# Editing a minibinder against a Deferribacter DUF3783 protein

The target is a DUF3783 domain-containing protein from Deferribacter.

Target sequence: MSGKKVLACGLDGEQKDLLMDLCSQKGFDYIFAYRNQDDLLIKDILNGAGNFEKGDIHSEVLIMFAGAEQNEIIDFIESYKKVDLPKPLFCMVTEHNLNWSLKELLDHLVKEREEVKRYMQNRNNNK

Starting binder: NKEEILKKAFKDFEKEFPKKLEKYEKEIEEAGDDEEKKEKIKKELDDLMEAAFQVFYNMYVMSEN

Co-folded model of the target and the binder:
């Protein structure tokens, strides 16, 4: 059975090594995507389309989960925060976003990041 | 509207988060009167909840019709 995967963008060489170590510890496979894949669909990238070596690195950091349960994702995030890695955009693969381009996904996540941050800050202030 | 969607998503998210929440609540209680340590633990929990909720919310919004 193909197991848990992480699709990652925006990490440099040392950061990629750190992510690969974390993925190995948690039982995740990994795929790195680059700016030359912006117009490719997420499903095609996950199947290896368009990436044989390396490309320009995105300015935003993406960590996208595939094939993992909620508890596994939360555990991964907890461990990720203890590693010297930049704060990423987190999301998971869905039936719908598999058909989005990488660029569309990143643009959406950037917009939604501020809404989530604002909501969580308002909740904390009202406690 | 957006705020209603966020509220619904967070309520559903909380159902899936209870084990980690218990861990952090125990750590806060064990810190006793050390307010600096309590604040650090609360910040760690808040950061984890925000990141985990980001995953759930993005899934929730992308799945909704």
């Amino acid at each position: 059975m193909s197991g848990k995967k992480v699709l990652a963008c925006g990490l440099d060489g040392e950061q990629k090594d750190l992510l690969m170590d974390l993925c190995s510890q948690k039982g995740f496979d990994y795929i790195f995507a680059y700016r030359n894949q912006d117009d490719l669909l997420i499903k095609d990238i996950l199947n290896g389309a368009g990436n044989f070596e390396k490309g320009d690195i995105h300015s935003e950091v993406l960590i996208m989960f595939a094939g993992a349960e909620q508890n596994e994702i939360i555990d991964f995030i907890e461990s990720y925060k203890k590693v010297d890695l930049p704060k990423p955009l987190f999301c998971m693969v869905t039936e719908h976003n598999l058909n989005w381009s990488l660029k569309e996904l990143l643009d959406h996540l950037v917009k939604e990041r501020e809404e989530v941050k604002r909501y969580m800050q308002n909740r904390n202030n009202n406690k | 509207n957006k705020e209603e969607i966020l509220k619904k998503a967070f309520k559903d998210f909380e159902k899936e988060f209870p084990k980690k929440l218990e861990k952090y609540e125990k750590e806060i209680e064990e810190a006793g009167d050390d307010e600096e340590k309590k604040e650090k633990i609360k910040k760690e929990l808040d950061d984890l909840m925000e990141a985990a909720f980001q995953v759930f919310y993005n899934m929730y919004v992308m799945s909704e019709n």

All structures and binding effects here were predicted by computer, and none is an experimental finding.

## Around target Met120 and Phe90

The first candidate made the edit Met49→Glu in the binder's second helix, where methionine grazed target Met120. The change was predicted to be neutral, so the starting design remained the current lead. Glu49 formed a salt bridge with target Arg123, but binder Phe10 lost contact with Met120, perhaps offsetting it.

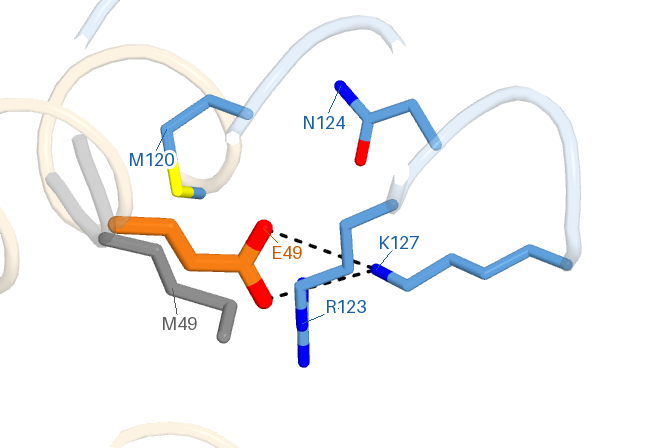
Met49→Glu near target Met120 and Arg123, with the old side chain gray, the new one orange and target residues blue. These views use one predicted model apiece and draw its polar contacts as dashes; the text counts only contacts that most of the models share.

Next came Leu6→Arg, Asp46→Ile, Ala51→Ile and Gln54→Glu. On the target, Leu6 touched Tyr119, Asp46 brushed Asn124, and Ala51 and Gln54 met Phe90, the glutamine hydrogen-bonding to its backbone. Predicted affinity fell, and the set was dropped. Ile51 also reached target Ile77 and Lys81, but Ile46 found no steady partner and Glu54 lost the backbone bond. No single edit could be blamed.

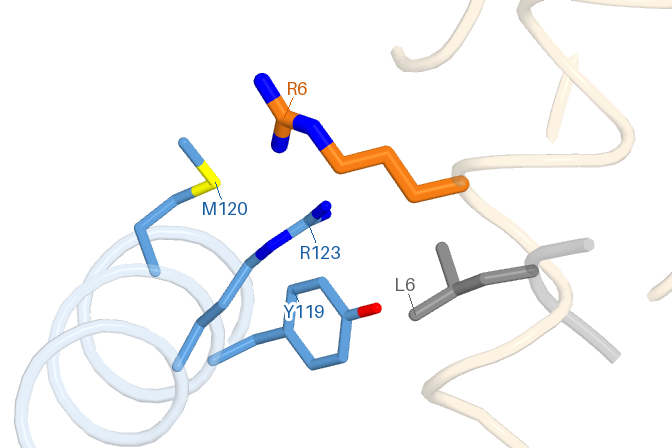
Leu6→Arg beside target Tyr119, Met120 and Arg123, with the old binder laid onto the new pose.

Another candidate combined Phe10→Ala, Ala51→Lys, Val61→Leu and Asn65→Lys. Phe10 lay against target Tyr119, Met120 and Arg123, and Ala51 against Phe90, while Val61 and Asn65 skimmed His108 and His96, respectively. The modelled interaction got far weaker, and the current lead stood. No reliable pose emerged, so the cause was uncertain, though removing a well-packed ring and putting a charge beside Phe90 were both plausible.

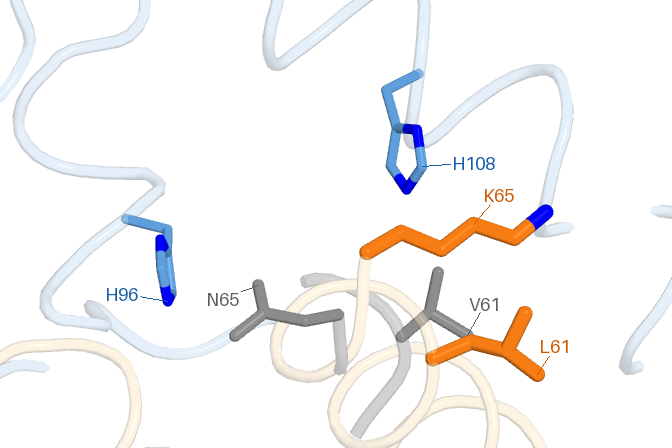
Val61→Leu and Asn65→Lys near target His96 and His108, with the variant laid onto the earlier design's pose.

## Both ends of the second helix's binding face

Asp46→Phe, Asn58→Met, Met59→Ala and Met62→Ala were tried together. Asp46 only brushed target Asn124, and Asn58 bonded to the target's Phe90 backbone and touched Leu109. Met59 met target Met92 and Thr94, and Met62 met Asn97, Trp100 and His108.

The set was predicted to boost binding and became the current lead. Phe46 covered target Met120, Gln121 and Asn124, while Met58 lay along His108, Leu109 and Glu112. The added nonpolar packing probably outweighed the lost hydrogen bond and the alanines' shorter reach, although the edits were not separated.

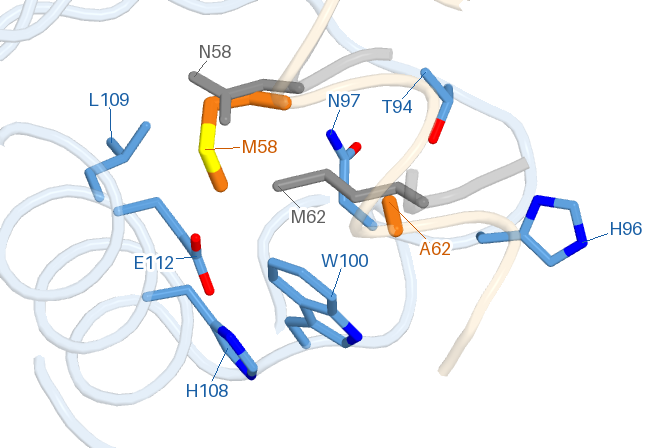
Met62→Ala and Asn58→Met among target Asn97, Trp100, His108, Leu109 and Glu112.

Met49→Glu was then repeated on this background, where methionine still grazed target Met120. Predicted affinity fell sharply, and Met49 stayed. The salt bridge to target Arg123 formed again, while binder Val61 left target Glu112. The contacts did not explain so large a drop, but the same edit had fared differently in a different setting.

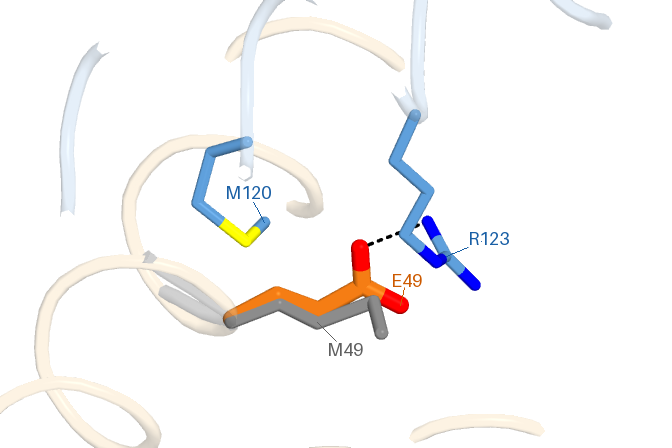
Met49→Glu beside target Met120 and Arg123.

## The aromatic contacts and their neighbours

The next candidate paired Phe17→Leu with Tyr57→Gln. Phe17 rested on target Ile74, and Tyr57 lay on Glu112 and Val116, hydrogen-bonding to the glutamate. The pair was predicted to diminish binding and was discarded. Gln57 kept the same partners, but Leu17 lost Ile74, and binder Gln54 lost its backbone bond. The smaller side chains may have supported the pose less well.

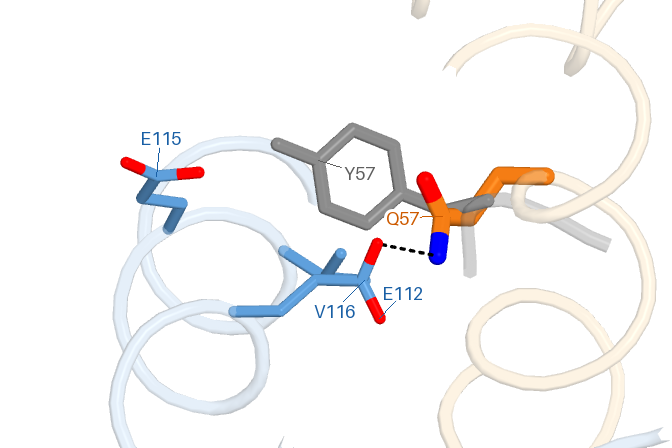
Tyr57→Gln beside target Glu112, Glu115 and Val116.

Phe10→Tyr and Ala51→Ser each added a hydroxyl, the first against target Tyr119, Met120 and Arg123, the second against Phe90. The modelled interaction got stronger, making this the current lead. Both kept their packing, while Tyr10 hydrogen-bonded to target Arg123 and Ser51 to Lys81. Binder Glu50 also regained a salt bridge with target Lys87. Adding polar contacts without giving up packing likely helped, though neither edit was tested alone.

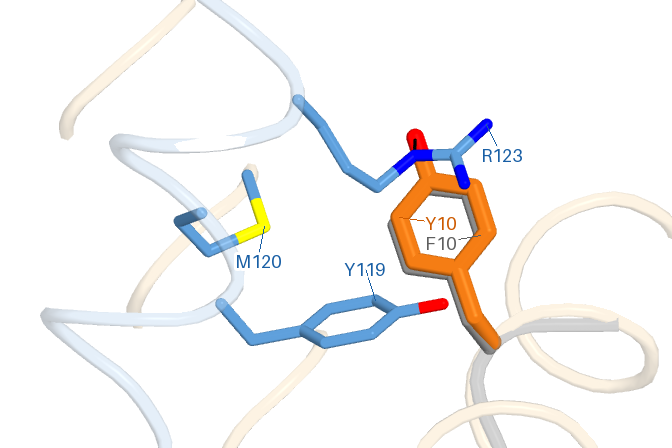
Phe10→Tyr against target Tyr119, Met120 and Arg123.

Glu50→Asp and Ser63→Thr followed. Besides bridging to target Lys87, Glu50 touched Met120, whereas Ser63 hardly reached His96. These edits were predicted to be strongly deleterious and were rejected. Thr63 settled against His96, but Asp50 lost the bridge and most of its packing, and binder Phe46 also left Met120. Aspartate, one carbon shorter, may have lacked the necessary reach.

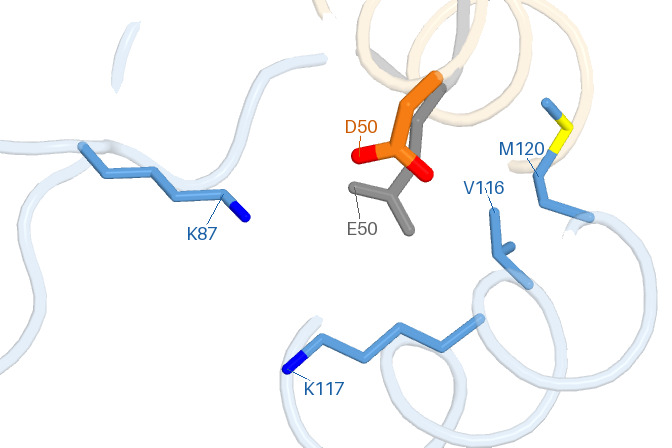
Glu50→Asp near target Lys87, Val116, Lys117 and Met120.

## The middle of the first helix

Pro18→Ala changed a binder residue with no steady target contact. Predicted affinity rose, and this candidate became the current lead. Ala18 made no steady contact either, so the benefit was probably indirect. Proline lacks the backbone NH needed for helical hydrogen bonding, and alanine may have let the helix sit better. Binder Lys23 also no longer lay near the like-charged target Lys82.

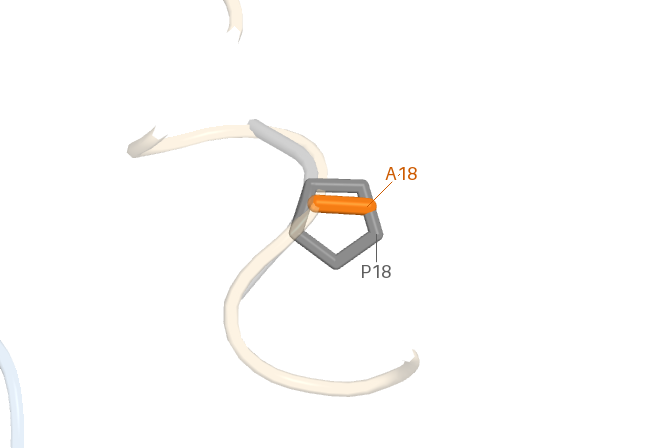
Pro18→Ala, with no target residue close enough to be drawn.

Glu16→Ala and Met49→Gln altered residues that touched target Gln70 and grazed Met120, respectively. The modelled interaction stayed about the same, and neither was kept. Both replacements retained those contacts, suggesting that Glu16's charge contributed little.

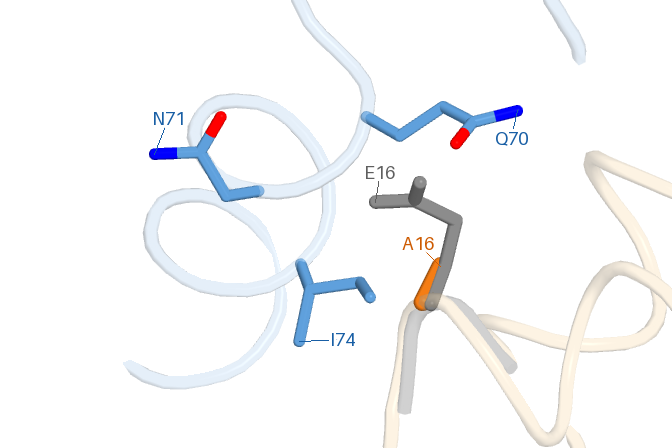
Glu16→Ala near target Gln70, Asn71 and Ile74.

## Along the second helix

Phe46→Asp restored the original residue and came with Val61→Leu. Phe46 had covered target Met120, Gln121 and Asn124, and Val61 had touched Glu112. The modelled interaction got weaker, so both edits were dropped. Asp46 merely brushed Asn124, Leu61 scarcely met Glu112, and the Glu50 bridge to target Lys87 disappeared. This fitted a useful role for the ring at 46 without isolating it.

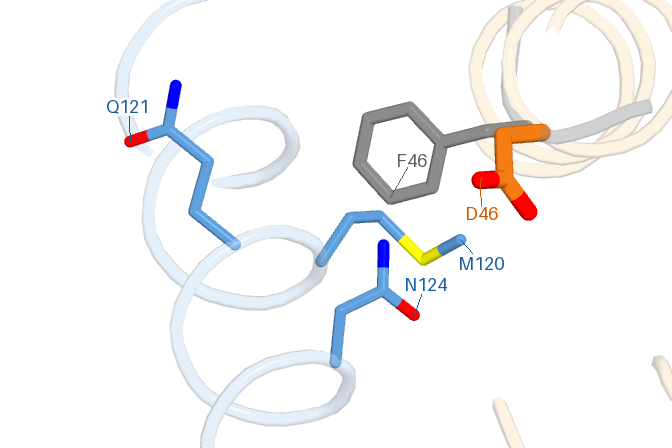
Phe46→Asp beside target Met120, Gln121 and Asn124.

Gln54→Glu was then tried alone, at a residue that bonded to the target's Phe90 backbone and touched Val116. It was predicted to be neutral and was not adopted. Glutamate, nearly the same shape, kept both contacts, so it was apparently tolerable in this background.

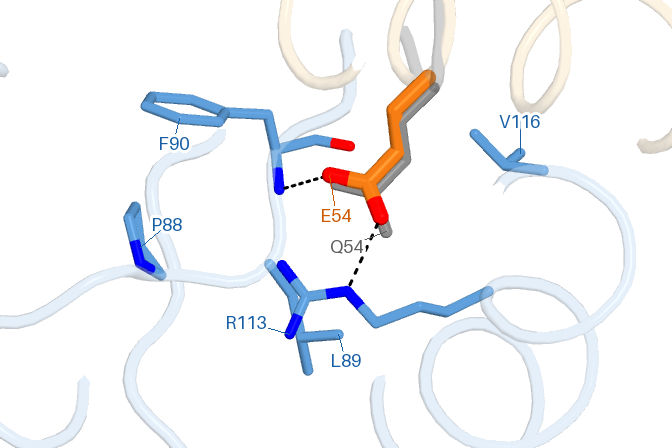
Gln54→Glu near target Phe90, Arg113 and Val116.

Asp47→Glu lengthened an acid that formed salt bridges with target Lys81 and Lys87. Predicted affinity barely moved, and Asp47 stayed. Glu47 lost both bridges and only grazed Lys81, suggesting that these pairings added little, as is common where water competes for the charges.

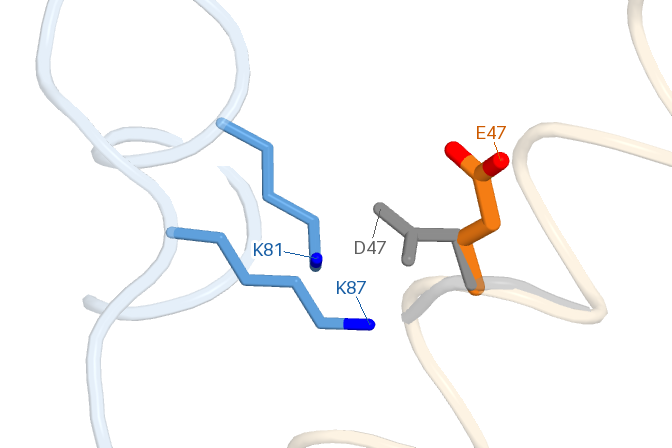
Asp47→Glu beside target Lys81 and Lys87.

The next candidate carried Lys2→Gly, Phe17→Leu, Ser51→Asp and Met58→Lys. On the target, Lys2 bridged to Glu112 and touched Glu115, Phe17 met Ile74, Ser51 met Lys81 and Phe90, and Met58 spanned His108, Leu109 and Glu112.

The set was predicted to diminish binding greatly and was discarded. Asp51 and Lys58 gained salt bridges to target Lys81 and Glu112, and Leu17 held Ile74 this time. However, Gly2 lost its contacts and Lys58 left His108 and Leu109. The new charge pairs probably could not repay the lost contacts and the cost of shedding water.

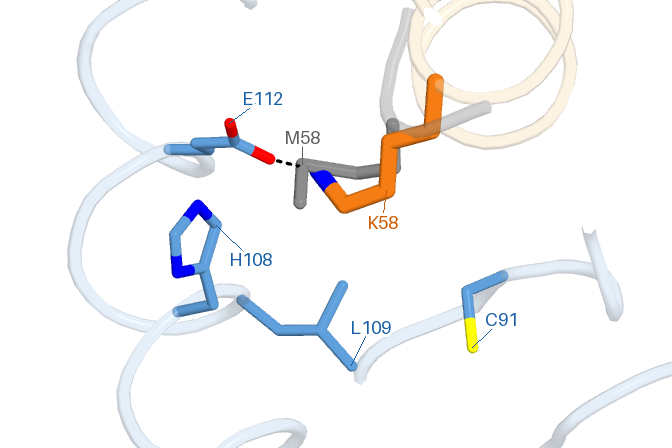
Met58→Lys near target His108, Leu109 and Glu112.

Phe46→Tyr added a hydroxyl to the ring on target Met120, Gln121 and Asn124. The modelled interaction was essentially unchanged, and phenylalanine was retained. Tyr46 held only Asn124, but binder Met49 now packed against Met120, possibly compensating.

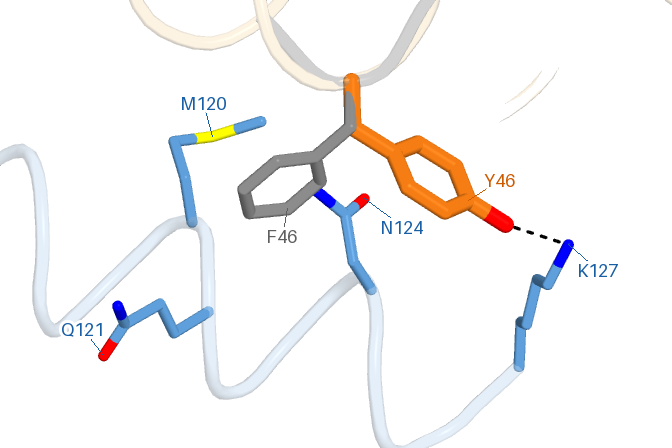
Phe46→Tyr near target Met120, Gln121 and Asn124.

## The target's acidic patch and Tyr119 surface

Lys20→Met replaced a binder lysine that formed salt bridges with target Asp75 and Glu78. Predicted affinity fell steeply, so Lys20 stayed. Met20 turned to target Ile74, which binder Phe17 stopped touching. Since methionine is similar in length but uncharged, this lone edit suggested that the acidic patch needed a positive partner.

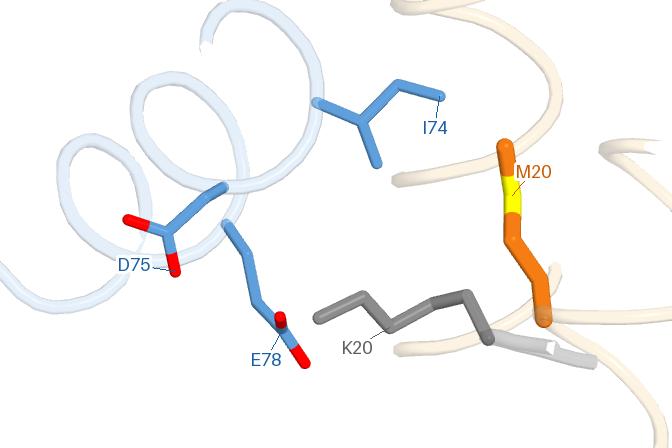
Lys20→Met beside target Ile74, Asp75 and Glu78.

Glu3→Met, Leu6→Ile, Phe53→Ala and Gln54→Met came together. Glu3 bridged to target Arg118, Leu6 touched Tyr119, Phe53 sat among Val116, Tyr119 and Met120, and Gln54 met Val116 and the Phe90 backbone. The modelled interaction got much weaker, and the current lead held. Of the new residues, only Met54 kept a steady contact, with Val116, and binder Tyr10 left Tyr119 and Met120. Removing Phe53 may have hollowed out the hydrophobic cluster, though any of the edits could have contributed.

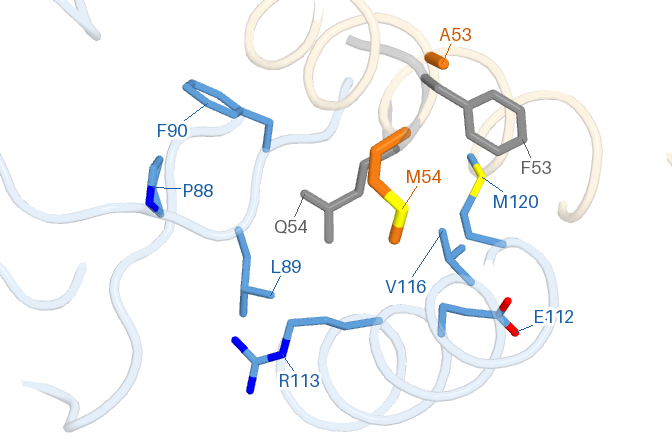
Gln54→Met and Phe53→Ala near target Phe90, Val116 and Met120.

Tyr10→Val and Lys23→Glu changed the ring on target Tyr119, Met120 and Arg123 and a lysine paired with Glu78. The combination was predicted to be deleterious and was not kept. Val10 reached only Tyr119, Glu23 had no steady partner, and binder Lys20 lost its bridge to target Asp75. Reduced packing and repulsion from the acidic patch were both likely costs.

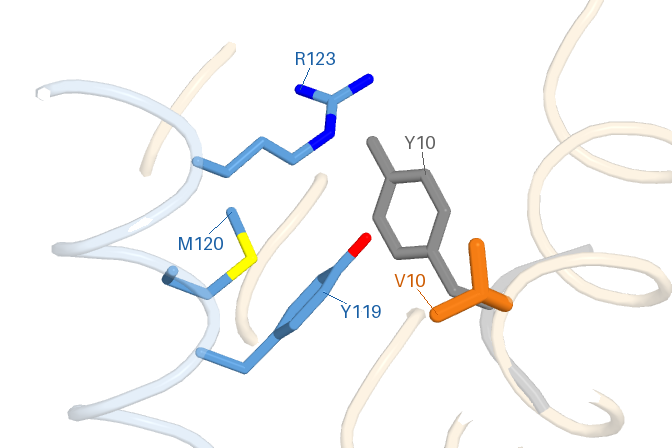
Tyr10→Val beside target Tyr119, Met120 and Arg123.

Another candidate combined Tyr10→Trp, Phe46→Trp, Leu48→Ile and Val61→Thr. The two rings flanked target Met120, Leu48 lay on Ile77 and Glu78, and Val61 touched Glu112. Predicted affinity fell, leaving the current lead in place. The tryptophans reached no new partners, Ile48 traded target Ile77 for Lys81, and Thr61 hydrogen-bonded to His108 and Glu112. Binder Glu3 lost its salt bridge and Gln54 its backbone bond, so the added bulk may have shifted the pose.

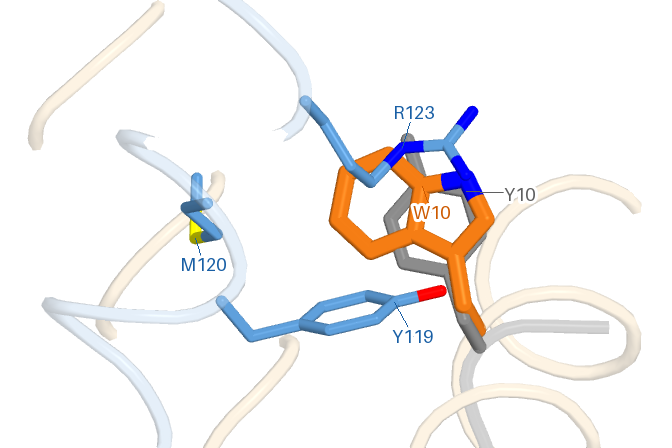
Tyr10→Trp against target Tyr119, Met120 and Arg123.

## What this target wants from a binder

The best design was the Pro18→Ala candidate, which also carried Phe10→Tyr, Asp46→Phe, Ala51→Ser, Asn58→Met, Met59→Ala and Met62→Ala. Its modelled interaction was far stronger than the starting design's, with a confidently predicted interface.

Final binder: NKEEILKKAYKDFEKEFAKKLEKYEKEIEEAGDDEEKKEKIKKELFDLMESAFQVFYMAYVASEN

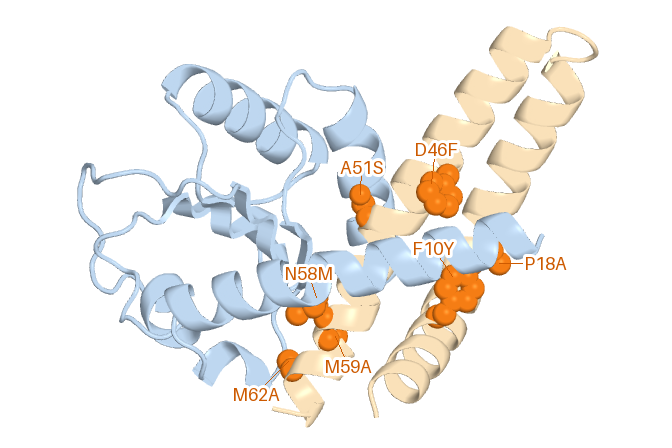
The final complex, with the target pale blue, the binder pale orange and side chains that differ from the start as orange spheres.

The predictions favored aromatic side chains at binder positions 10, 46 and 53, around target Tyr119 and Met120, with phenylalanine and tyrosine about equal at 46. They also favored designs with Met58 against target His108 and Leu109, a small Ser51 beside Phe90 and Lys81, and Phe17 on Ile74. Binder Val55 packed against target Ile73 and the Phe90 to Met92 strand, and Gln54 bonded to that strand's backbone, although Val55 was never varied.

Among charges, the clearest predicted need was binder Lys20 facing target Asp75 and Glu78, with less direct support for Lys23 beside it and a full-length Glu50 reaching target Lys87. Away from the contacts, alanine was preferred to proline at binder position 18.

The predictions argued against shrinking the aromatic anchors, neutralizing Lys20, placing glutamate at 49 in the improved background, or trading packing for new salt bridges. Much of this rested on grouped edits, so the single-edit results at positions 18 and 20 gave the most direct guidance.